A nanobody against Parachlamydia thiamine diphosphokinase

The starting design is a nanobody that sits across a strand, the loop that follows it and a neighbouring helix of thiamine diphosphokinase from Parachlamydia. Every structure and change in binding described here is a prediction, not a measurement.

Target: MSNAALIANGEIVDLAWTSMQLRRFSFLAAVDGGLNHCLNMQLVPDLLIGDLDSVLPEALQTYASVPICKFPVLKDDTDLALAVQILLQKGFESITVFGGTGNRLDHTLSNIYLMSRYPLHVKMQSKFESAFFLKENERLQTFSGQTISLIPFNGSVQQVSTKGLLWDLHQQTLDFSFLSQSNSCIGSSVEITFVQGSLLCCLQNPG

Starting design: EVQLVESGGGLVQAGGSLRLSCVASGITGGLWAMAWYRQPPGNERDWVATILGSLTNYADSVKGRFTVSRDNAKNTLYLQMNSLEPEDTATYYCWDIVKMIWGQGTLVTVSS

Predicted complex (target, then binder):
């Protein structure tokens, strides 16, 4: 399966681990200041996207030969959103965003909204956390003791049922007054079903 | 096999206009994400303009003078260049961002 990674300019907590993960992808695009992370990780992206105002001069010099899709984003679209659209047009079915959280809360929230528009395609990844929107009937690979949170997004999520959590849900509505945060997986898989709504899943990874 | 072929370059007096064309061959399914670059004599390639879907953007040095457009029925990208200045002298290249393919270039010379 052809997969691509985006490196944004949010927080990268472990450069060595992240560098190792990024080398496994068939295509790497750096978005704006994400190029500074590429410099720190000694990675060469295949494409650079954005207006580059937050890119250090050293990174621009080091990566002068990398193709640039220069497109200053002034209104509704973010450079990350444009990057996702370019990768989808290139035919990638799976897009993993590194550096999509941290630094600024408003950017993190905006990136979660972006993920919700592409739930079958886009996820966020860091050393300690994976975040993605679930299909209405999903089976996740897990391990015993893994922390998982199920968070309704943009309203309620109806008839949520799970199999394989310490506190399984049984036809439960999730909304602002009832979330399934910091639940625990009890085996190697978790089944999750729901009828309608946008359900964000956060999986914690051991450090 | 996909190729990009630029045309429409030539010698023009300062203040004049040229329209460059970039024809895509090999049936690509449209020109959704395309860019124009230019390489002045003895210099690196500089970004000129980008078109992404319906969005366009331009380098500050050409804003208001250059217009990028495309005709998907003809698989052709255009660059309309008005009010040309000697500093616009360069080889102009089109670039398909999705396929990451460059054209061969077309030379534009603007004389004073």
């Amino acid at each position: 399966m052809s997969n691509a990674a985006l490196i944004a300019n949010g927080e990268i907590v472990d450069l060595a681990w992240t560098s190792m993960q990024l080398r496994r992808f068939s295509f790497l695009a750096a978005v704006d200041g994400g190029l500074n992370h590429c410099l720190n990780m000694q990675l060469v992206p295949d494409l650079l996207i954005g207006d580059l105002d937050s890119v250090l001069p050293e990174a621009l010099q080091t990566y002068a030969s990398v193709p640039i899709c220069k497109f200053p984003v002034l209104k509704d679209d973010t450079d990350l959103a444009l990057a996702v659209q370019i990768l989808l047009q290139k035919g990638f079915e799976s897009i993993t965003v590194f550096g999509g959280t941290g630094n600024r809360l408003d950017h993190t929230l905006s990136n979660i909204y972006l993920m919700s528009r592409y739930p079958l395609h886009v996820k966020m990844q860091s050393k300690f956390e994976s975040a993605f929107f679930l299909k209405e009937n999903e089976r996740l690979q897990t391990f015993s003791g893994q922390t998982i949170s199920l968070i309704p997004f943009n309203g309620s999520v109806q008839q949520v049922s799970t199999k394989g959590l310490l506190w399984d849900l049984h036809q439960q509505t999730l909304d602002f007054s009832f979330l399934s945060q910091s639940n625990s997986c009890i085996g190697s898989s978790v089944e999750i079903t729901f009828v309608q709504g946008s359900l964000l899943c956060c999986l914690q990874n051991p450090g | 096999e996909v190729q990009l072929v630029e045309s429409g370059g030539g010698l023009v007096q300062a203040g004049g206009s040229l329209r460059l064309s970039c024809v895509a061959s090999g049936i690509t399914g449209g020109l959704w994400a395309m860019a124009w670059y230019r390489q002045p004599p003895g210099n690196e390639r500089d970004w000129v303009a980008t078109i992404l879907g319906s969005l366009t953007n331009y380098a500050d040095s050409v804003k208001g003078r250059f217009t990028v457009s495309r005709d998907n029925a003809k698989n052709t990208l255009y660059l309309q260049m008005n009010s040309l200045e000697p500093e616009d002298t360069a080889t102009y290249y089109c670039w398909d961002i999705v396929k990451m393919i460059w054209g061969q270039g077309t030379l534009v010379t603007v004389s004073s």

Numbering runs sequentially along each chain and follows no antibody scheme. The binder's framework Tyr37 and CDR2 Thr50 hydrogen-bond to the backbone of the target strand, at Ile68 and Lys70 respectively, and framework Trp47 rests against that lysine. In CDR2, Leu52, Leu55 and Asn57 gather around the target's loop residue Phe71, while Trp32 of CDR1 lies on the target helix. In CDR3, Trp95, Ile97 and Met100 cover a nonpolar patch formed by target Phe27, Leu47, Pro67, Ile68 and Cys69, and Val98 meets the helix at Gln89 and Lys90. Each mutant is made from the best design so far, called the working design, and compared with it.

1. With L52A and N57I applied, binding to the target is predicted to stay about the same. Leu52 touches target Cys69, Phe71 and Ile86, whereas the short Ala52 makes no lasting contact. Ile57 keeps target Phe71 but gives up Pro72, and the binder's Thr50 loses its hydrogen bond to the strand. The contacts do not explain why these losses cost so little. The starting design remains the working design.

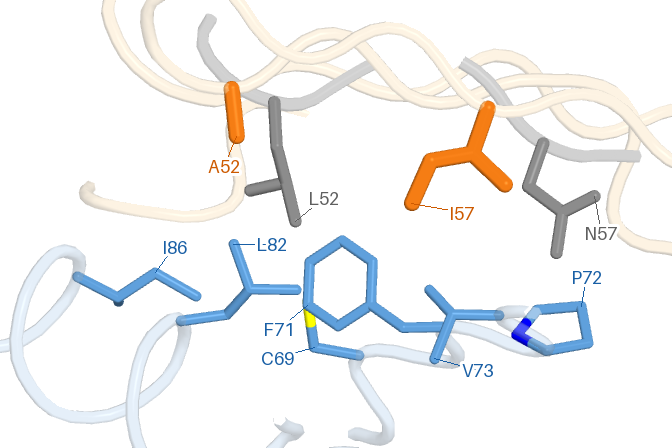
L52A and N57I, with old side chains in gray and new ones in orange, beside target residues in blue, including Cys69, Phe71, Pro72 and Ile86. Here and below, any dashes link polar atoms that lie close in one sampled model; the description keeps to bonds found in a majority of the models.

2. With W32F and N57Q in place, the target is expected to be engaged less well than by the working design. The smaller ring of Phe32 still lies on target Gln85 and Gln89 but no longer reaches Ile86. Gln57 touches target Phe71 and Pro72 just as asparagine does, while the binder's Leu52 slips off target Cys69. Thinner nonpolar packing may account for the decline, though it cannot be assigned to either edit. The mutant is set aside.

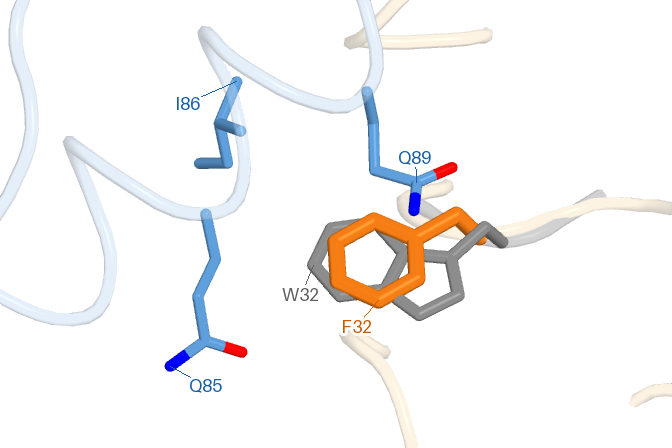
W32F beside target Gln85, Ile86 and Gln89.

3. In this binder, W32F with L52I boosts predicted binding. Phe32 again holds target Gln85 and Gln89 without Ile86. Ile52, which branches closer to the backbone than leucine, stays on target Phe71 and exchanges Cys69 and Ile86 for Leu82. Since W32F appears in both this mutant and the last, the difference lies in the accompanying edits, and isoleucine plausibly fits well between the target's loop and helix. Both edits enter the working design.

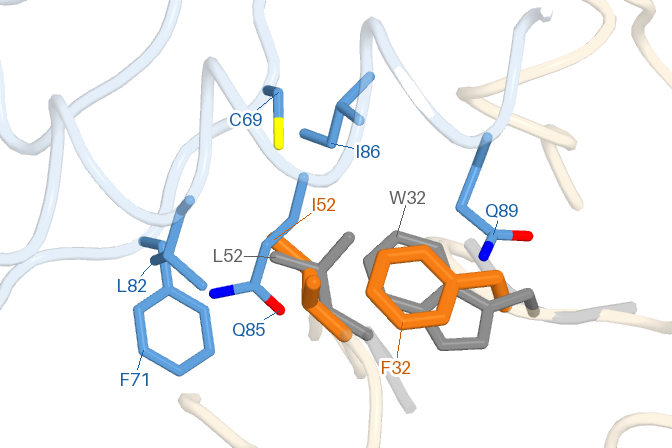
W32F and L52I with target Phe71, Leu82, Gln85, Ile86 and Gln89.

4. After F32S and V98Y, modelled binding to the target is greatly reduced. The mutant has no reliable pose, so its new contacts are unknown. In the working design both positions face the target helix: Phe32 lies on Gln85 and Gln89, and Val98 touches Gln89 and Lys90, with its backbone hydrogen-bonded to the lysine. Serine probably leaves too little surface at one position, and tyrosine may crowd the other. Neither edit is kept.

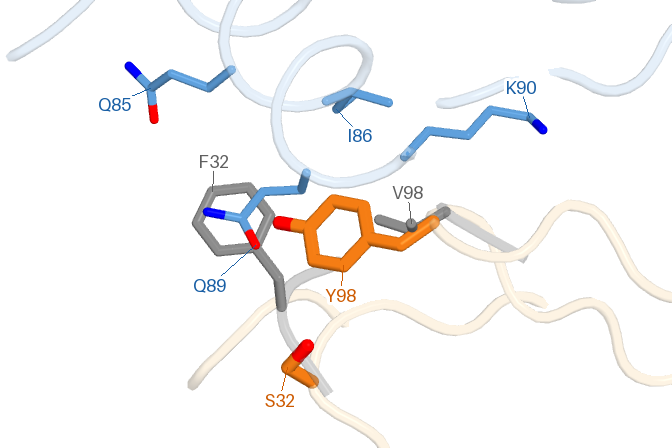
F32S and V98Y near target Gln85, Ile86, Gln89 and Lys90.

5. The expected effect of F32L and T56M on affinity is strongly detrimental. This mutant cannot be placed on the target with confidence either. The binder's Thr56, in CDR2, only grazes target Phe71, so suspicion falls more on the loss of the flat Phe32 ring from the two glutamines of the target helix. A clash from the longer methionine cannot be excluded. The working design stands.

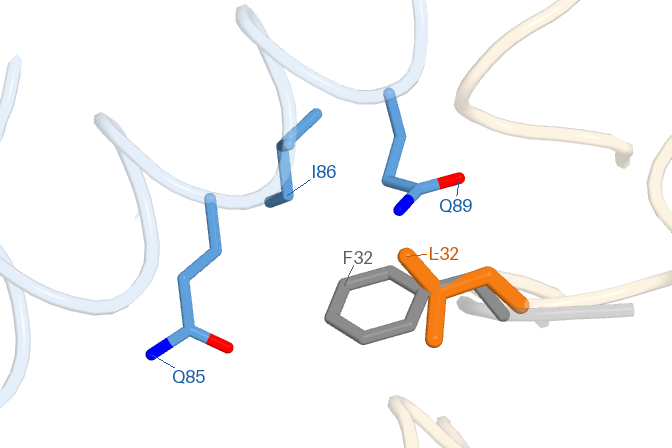
F32L next to target Gln85, Ile86 and Gln89.

6. Following W95I, I97L and M100G, this binder is predicted to bind the target far more weakly. In the working design, Trp95 covers target Leu47, Pro67 and Ile68, Ile97 meets Cys69 and Ile86, and Met100 lies against Phe27 and Pro67. No dependable pose emerges for the mutant. Shrinking the tryptophan and removing the methionine side chain likely uncovers much of this nonpolar patch, and glycine may also loosen CDR3. All three edits are dropped.

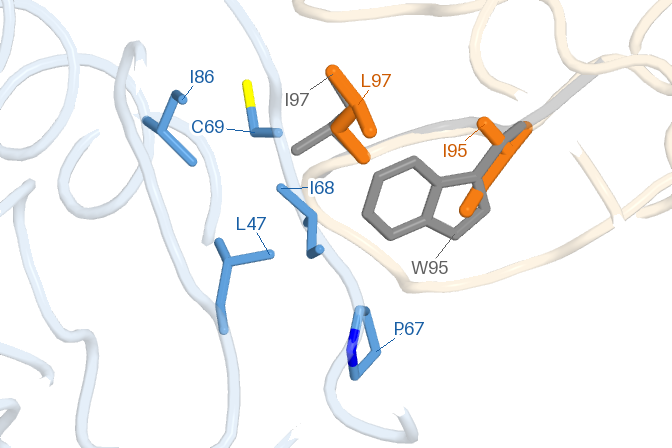
W95I and I97L, laid onto the working design's pose, with target Leu47, Pro67, Ile68, Cys69 and Ile86.

7. With F32Q, I52F and I97L applied, computed binding falls sharply. The mutant's position on the target is uncertain, leaving only the old contacts to reason from. Glutamine puts a flexible polar chain where a ring meets the target helix, phenylalanine adds bulk beside target Phe71 and Leu82, and leucine moves the branch point that faces target Cys69 and Ile86. Any of these could be responsible, and none is carried forward.

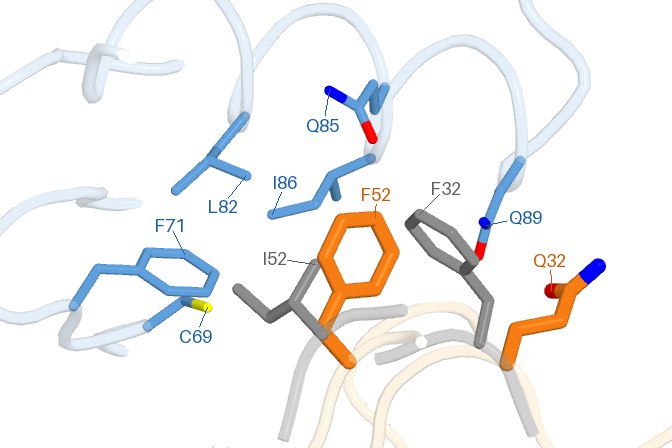
F32Q and I52F among target residues including Phe71, Leu82, Gln85 and Gln89.

8. With I52N and W95M in place, predicted engagement of the target is much poorer than for the working design. Again there is no trustworthy pose. Asparagine brings an amide to the spot where Ile52 touches the nonpolar target residues Phe71 and Leu82. Methionine is hydrophobic, but lacks the broad, rigid face that Trp95 presents to target Leu47, Pro67 and Ile68. Either change could weaken the packing, and both are discarded.

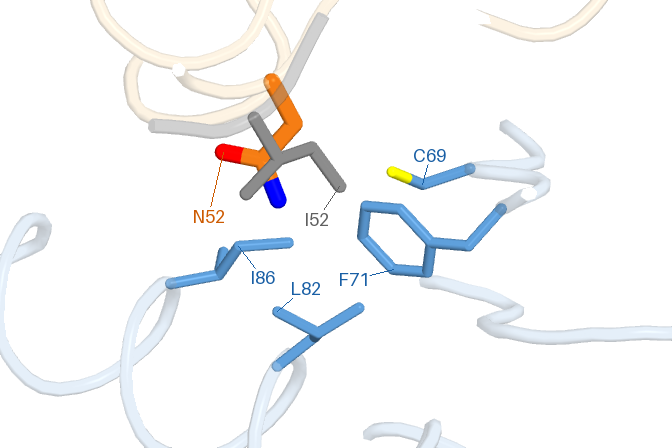
I52N with target Cys69, Phe71, Leu82 and Ile86.

9. In this binder, G29S, N57M and I97V together improve modelled binding. Met57 stays on target Phe71 and Pro72 but gives up the hydrogen bond that Asn57 makes to the proline's backbone in the working design. Val97 keeps target Cys69 and Ile86, and position 29 in CDR1 has no stable contact before or after. Nearby, the binder's Trp47 gains target Phe71, and its Leu55 moves from Phe71 to Leu82. A nonpolar chain may suit the two rings of the target loop better than an amide does, although no edit is isolated. All three join the working design.

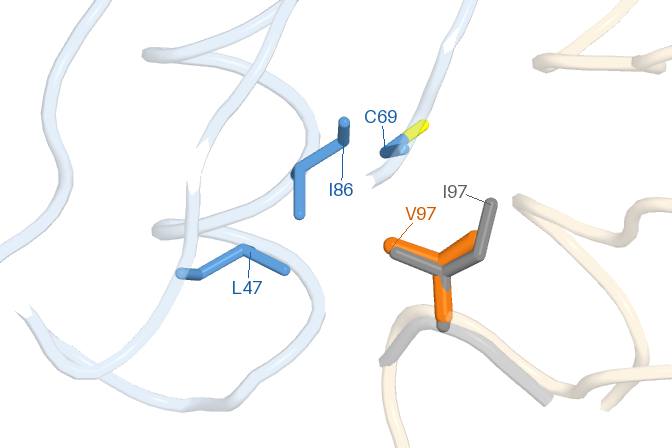
I97V beside target Leu47, Cys69 and Ile86.

10. Binding after F32L and M100L is predicted to be much reduced. No convincing placement is found for the mutant. Met100 normally reaches target Phe27 and Pro67, which the shorter, branched leucine may fit less well. Leu32 has now accompanied a large loss with two different partner edits, which suggests that the ring on target Gln85 and Gln89 matters and leaves the effect of M100L open. The working design is unchanged.

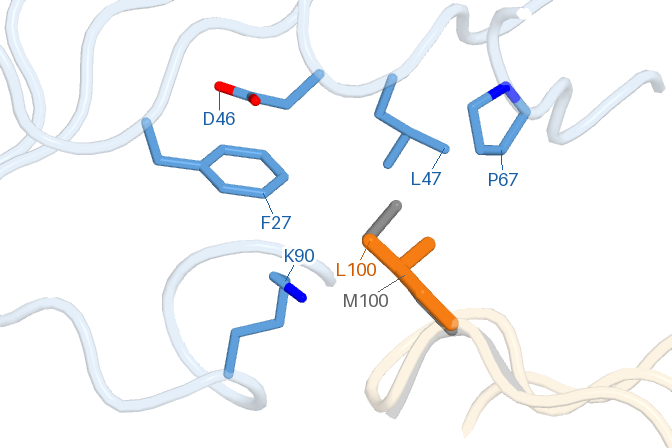
M100L with target Phe27, Asp46, Leu47, Pro67 and Lys90.

11. The computed effect of Y58R and V97T on affinity is detrimental. Tyr58 in CDR2 only brushes target Pro72, and arginine finds no regular partner. Thr97 keeps target Cys69 and Ile86 and adds Leu47, but the binder's Trp95 loses Leu47, Ile68 and Cys69 on the target. Threonine is shaped like valine, so its hydroxyl may be what unsettles this nonpolar cluster, though Y58R could also contribute. Neither edit is retained.

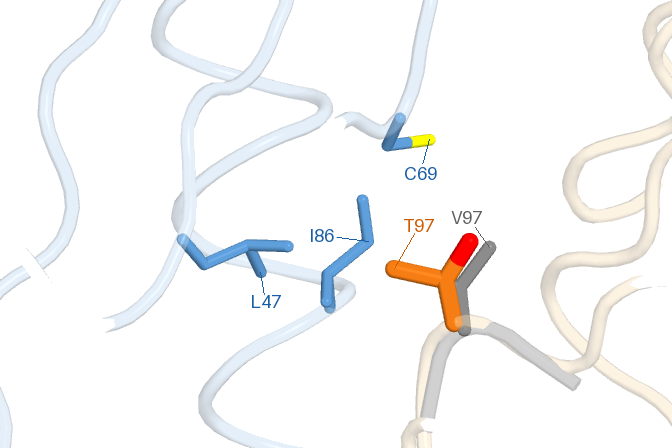
V97T next to target Leu47, Cys69 and Ile86.

12. Following G53N and V98I, this binder is expected to bind the target more strongly. Ile98 preserves valine's contacts with target Gln89 and Lys90, including the hydrogen bond from its own backbone, and its extra carbon brings Ile86 within reach. Position 53 in CDR2 makes no persistent contact as either residue. Fuller packing against the helix is the likelier explanation, but an effect of Asn53 on loop shape remains possible. Both edits pass into the working design.

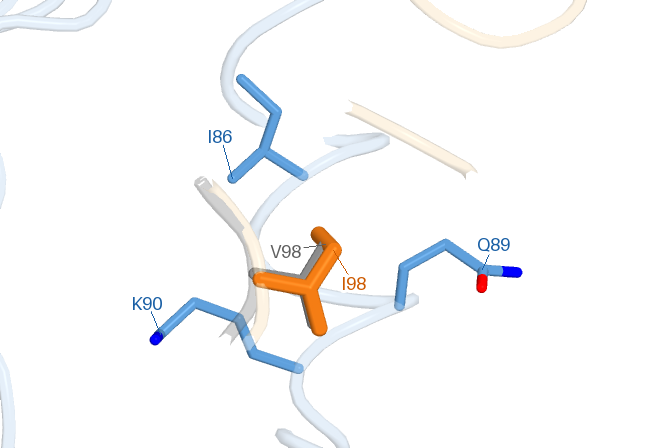
V98I beside target Ile86, Gln89 and Lys90.

13. With L55F and M57S applied, predicted binding to the target is reduced. Leu55 touches target Leu82, whereas Phe55 turns to Phe71. Ser57 keeps target Phe71 and trades packing against Pro72 for a hydrogen bond to its backbone, and the binder's Trp47 comes off Phe71. This largely reverses the contact changes of mutant 9, which suggests that nonpolar coverage is worth more here than the hydrogen bond. The working design keeps Leu55 and Met57.

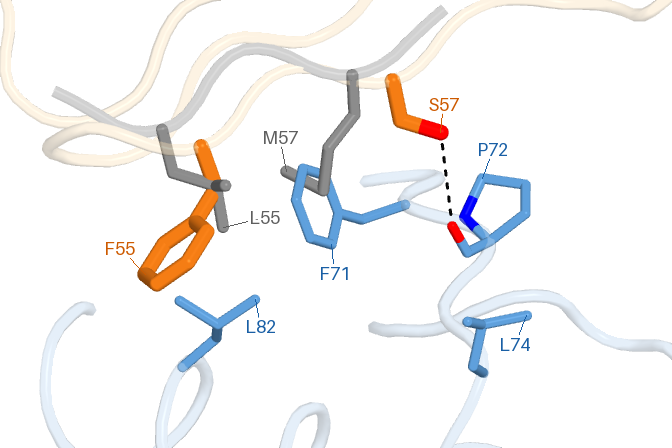
L55F and M57S with target Phe71, Pro72, Leu74 and Leu82.

14. With T50S, I52A and Y58L in place, the target is modelled as far less well engaged than by the working design. Ser50 retains threonine's contacts, and Leu58 loses only a glancing touch on target Pro72. Ile52 by now spans target Phe71, Leu82 and Ile86, of which Ala52 keeps just Phe71. The binder's Trp47 and Leu55 also lose target Phe71 and Leu82 respectively, although its Phe32 gains Ile86. Lost packing between loop and helix is a plausible cause, yet Ala52 is tolerated in mutant 1, so any cost it carries seems to depend on the surrounding residues. The edits are not kept.

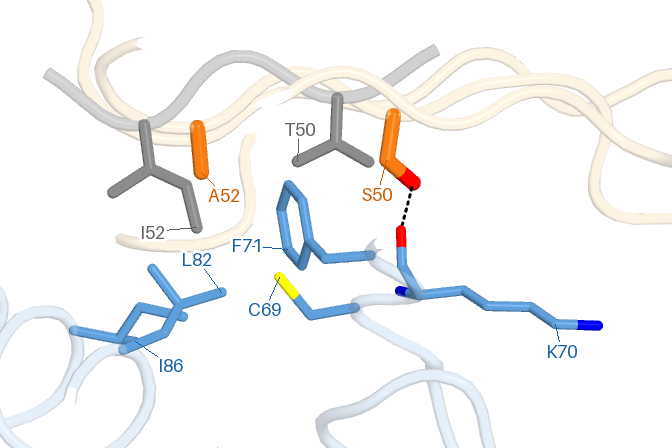
T50S and I52A with target Cys69, Lys70, Phe71, Leu82 and Ile86.

15. In this binder, S29A with F32L greatly reduces expected binding. Ala29 loses serine's faint contact with target Gln89, and Leu32 keeps Gln89 but misses Gln85. Farther away, the binder's Thr50 stops touching target Phe71, and its Ile52 leaves Leu82. A ring at position 32 may therefore help to seat CDR2 as well as cover the helix, a reading consistent with the other Leu32 mutants. The working design stays as it is.

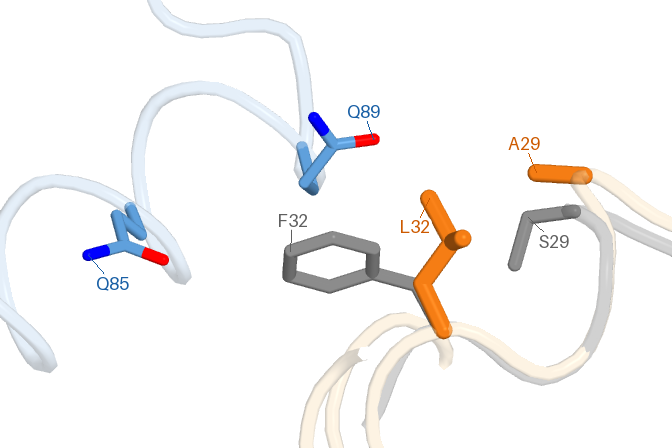
S29A and F32L beside target Gln85 and Gln89.

The best design overall is mutant 12, which carries G29S, W32F, L52I, G53N, N57M, I97V and V98I. It is predicted to bind far better than the starting design, and its interface is modelled with confidence.

Final design: EVQLVESGGGLVQAGGSLRLSCVASGITSGLFAMAWYRQPPGNERDWVATIINSLTMYADSVKGRFTVSRDNAKNTLYLQMNSLEPEDTATYYCWDVIKMIWGQGTLVTVSS

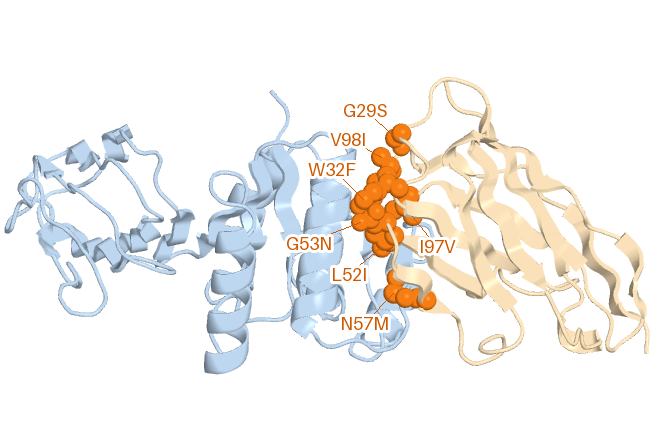
The final complex, with the target in pale blue, the binder in pale orange and the side chains that differ from the start as orange spheres.

The predictions favor a binder that hydrogen-bonds to the target's backbone at Ile68 and Lys70, here through Tyr37, Trp47 and Thr50, and surrounds those bonds with nonpolar packing. Against the target helix, they favor an aromatic ring at binder position 32 and isoleucine at 98. Around target Phe71, Pro72 and Leu82, they favor medium-sized hydrophobic side chains, supplied by the binder's Ile52, Leu55 and Met57. Over the patch around target Leu47, Pro67 and Cys69, they favor keeping the binder's Trp95 and Met100, with a nonpolar, beta-branched residue at 97.

The predictions argue most consistently against a non-aromatic residue at binder position 32. Polar replacements at 52, 57 or 97, aromatic bulk at 52, 55 or 98, and a smaller side chain at 95 also accompany predicted losses. Every mutant combines edits, so these preferences are inferred from combinations and are firmest where a pattern recurs.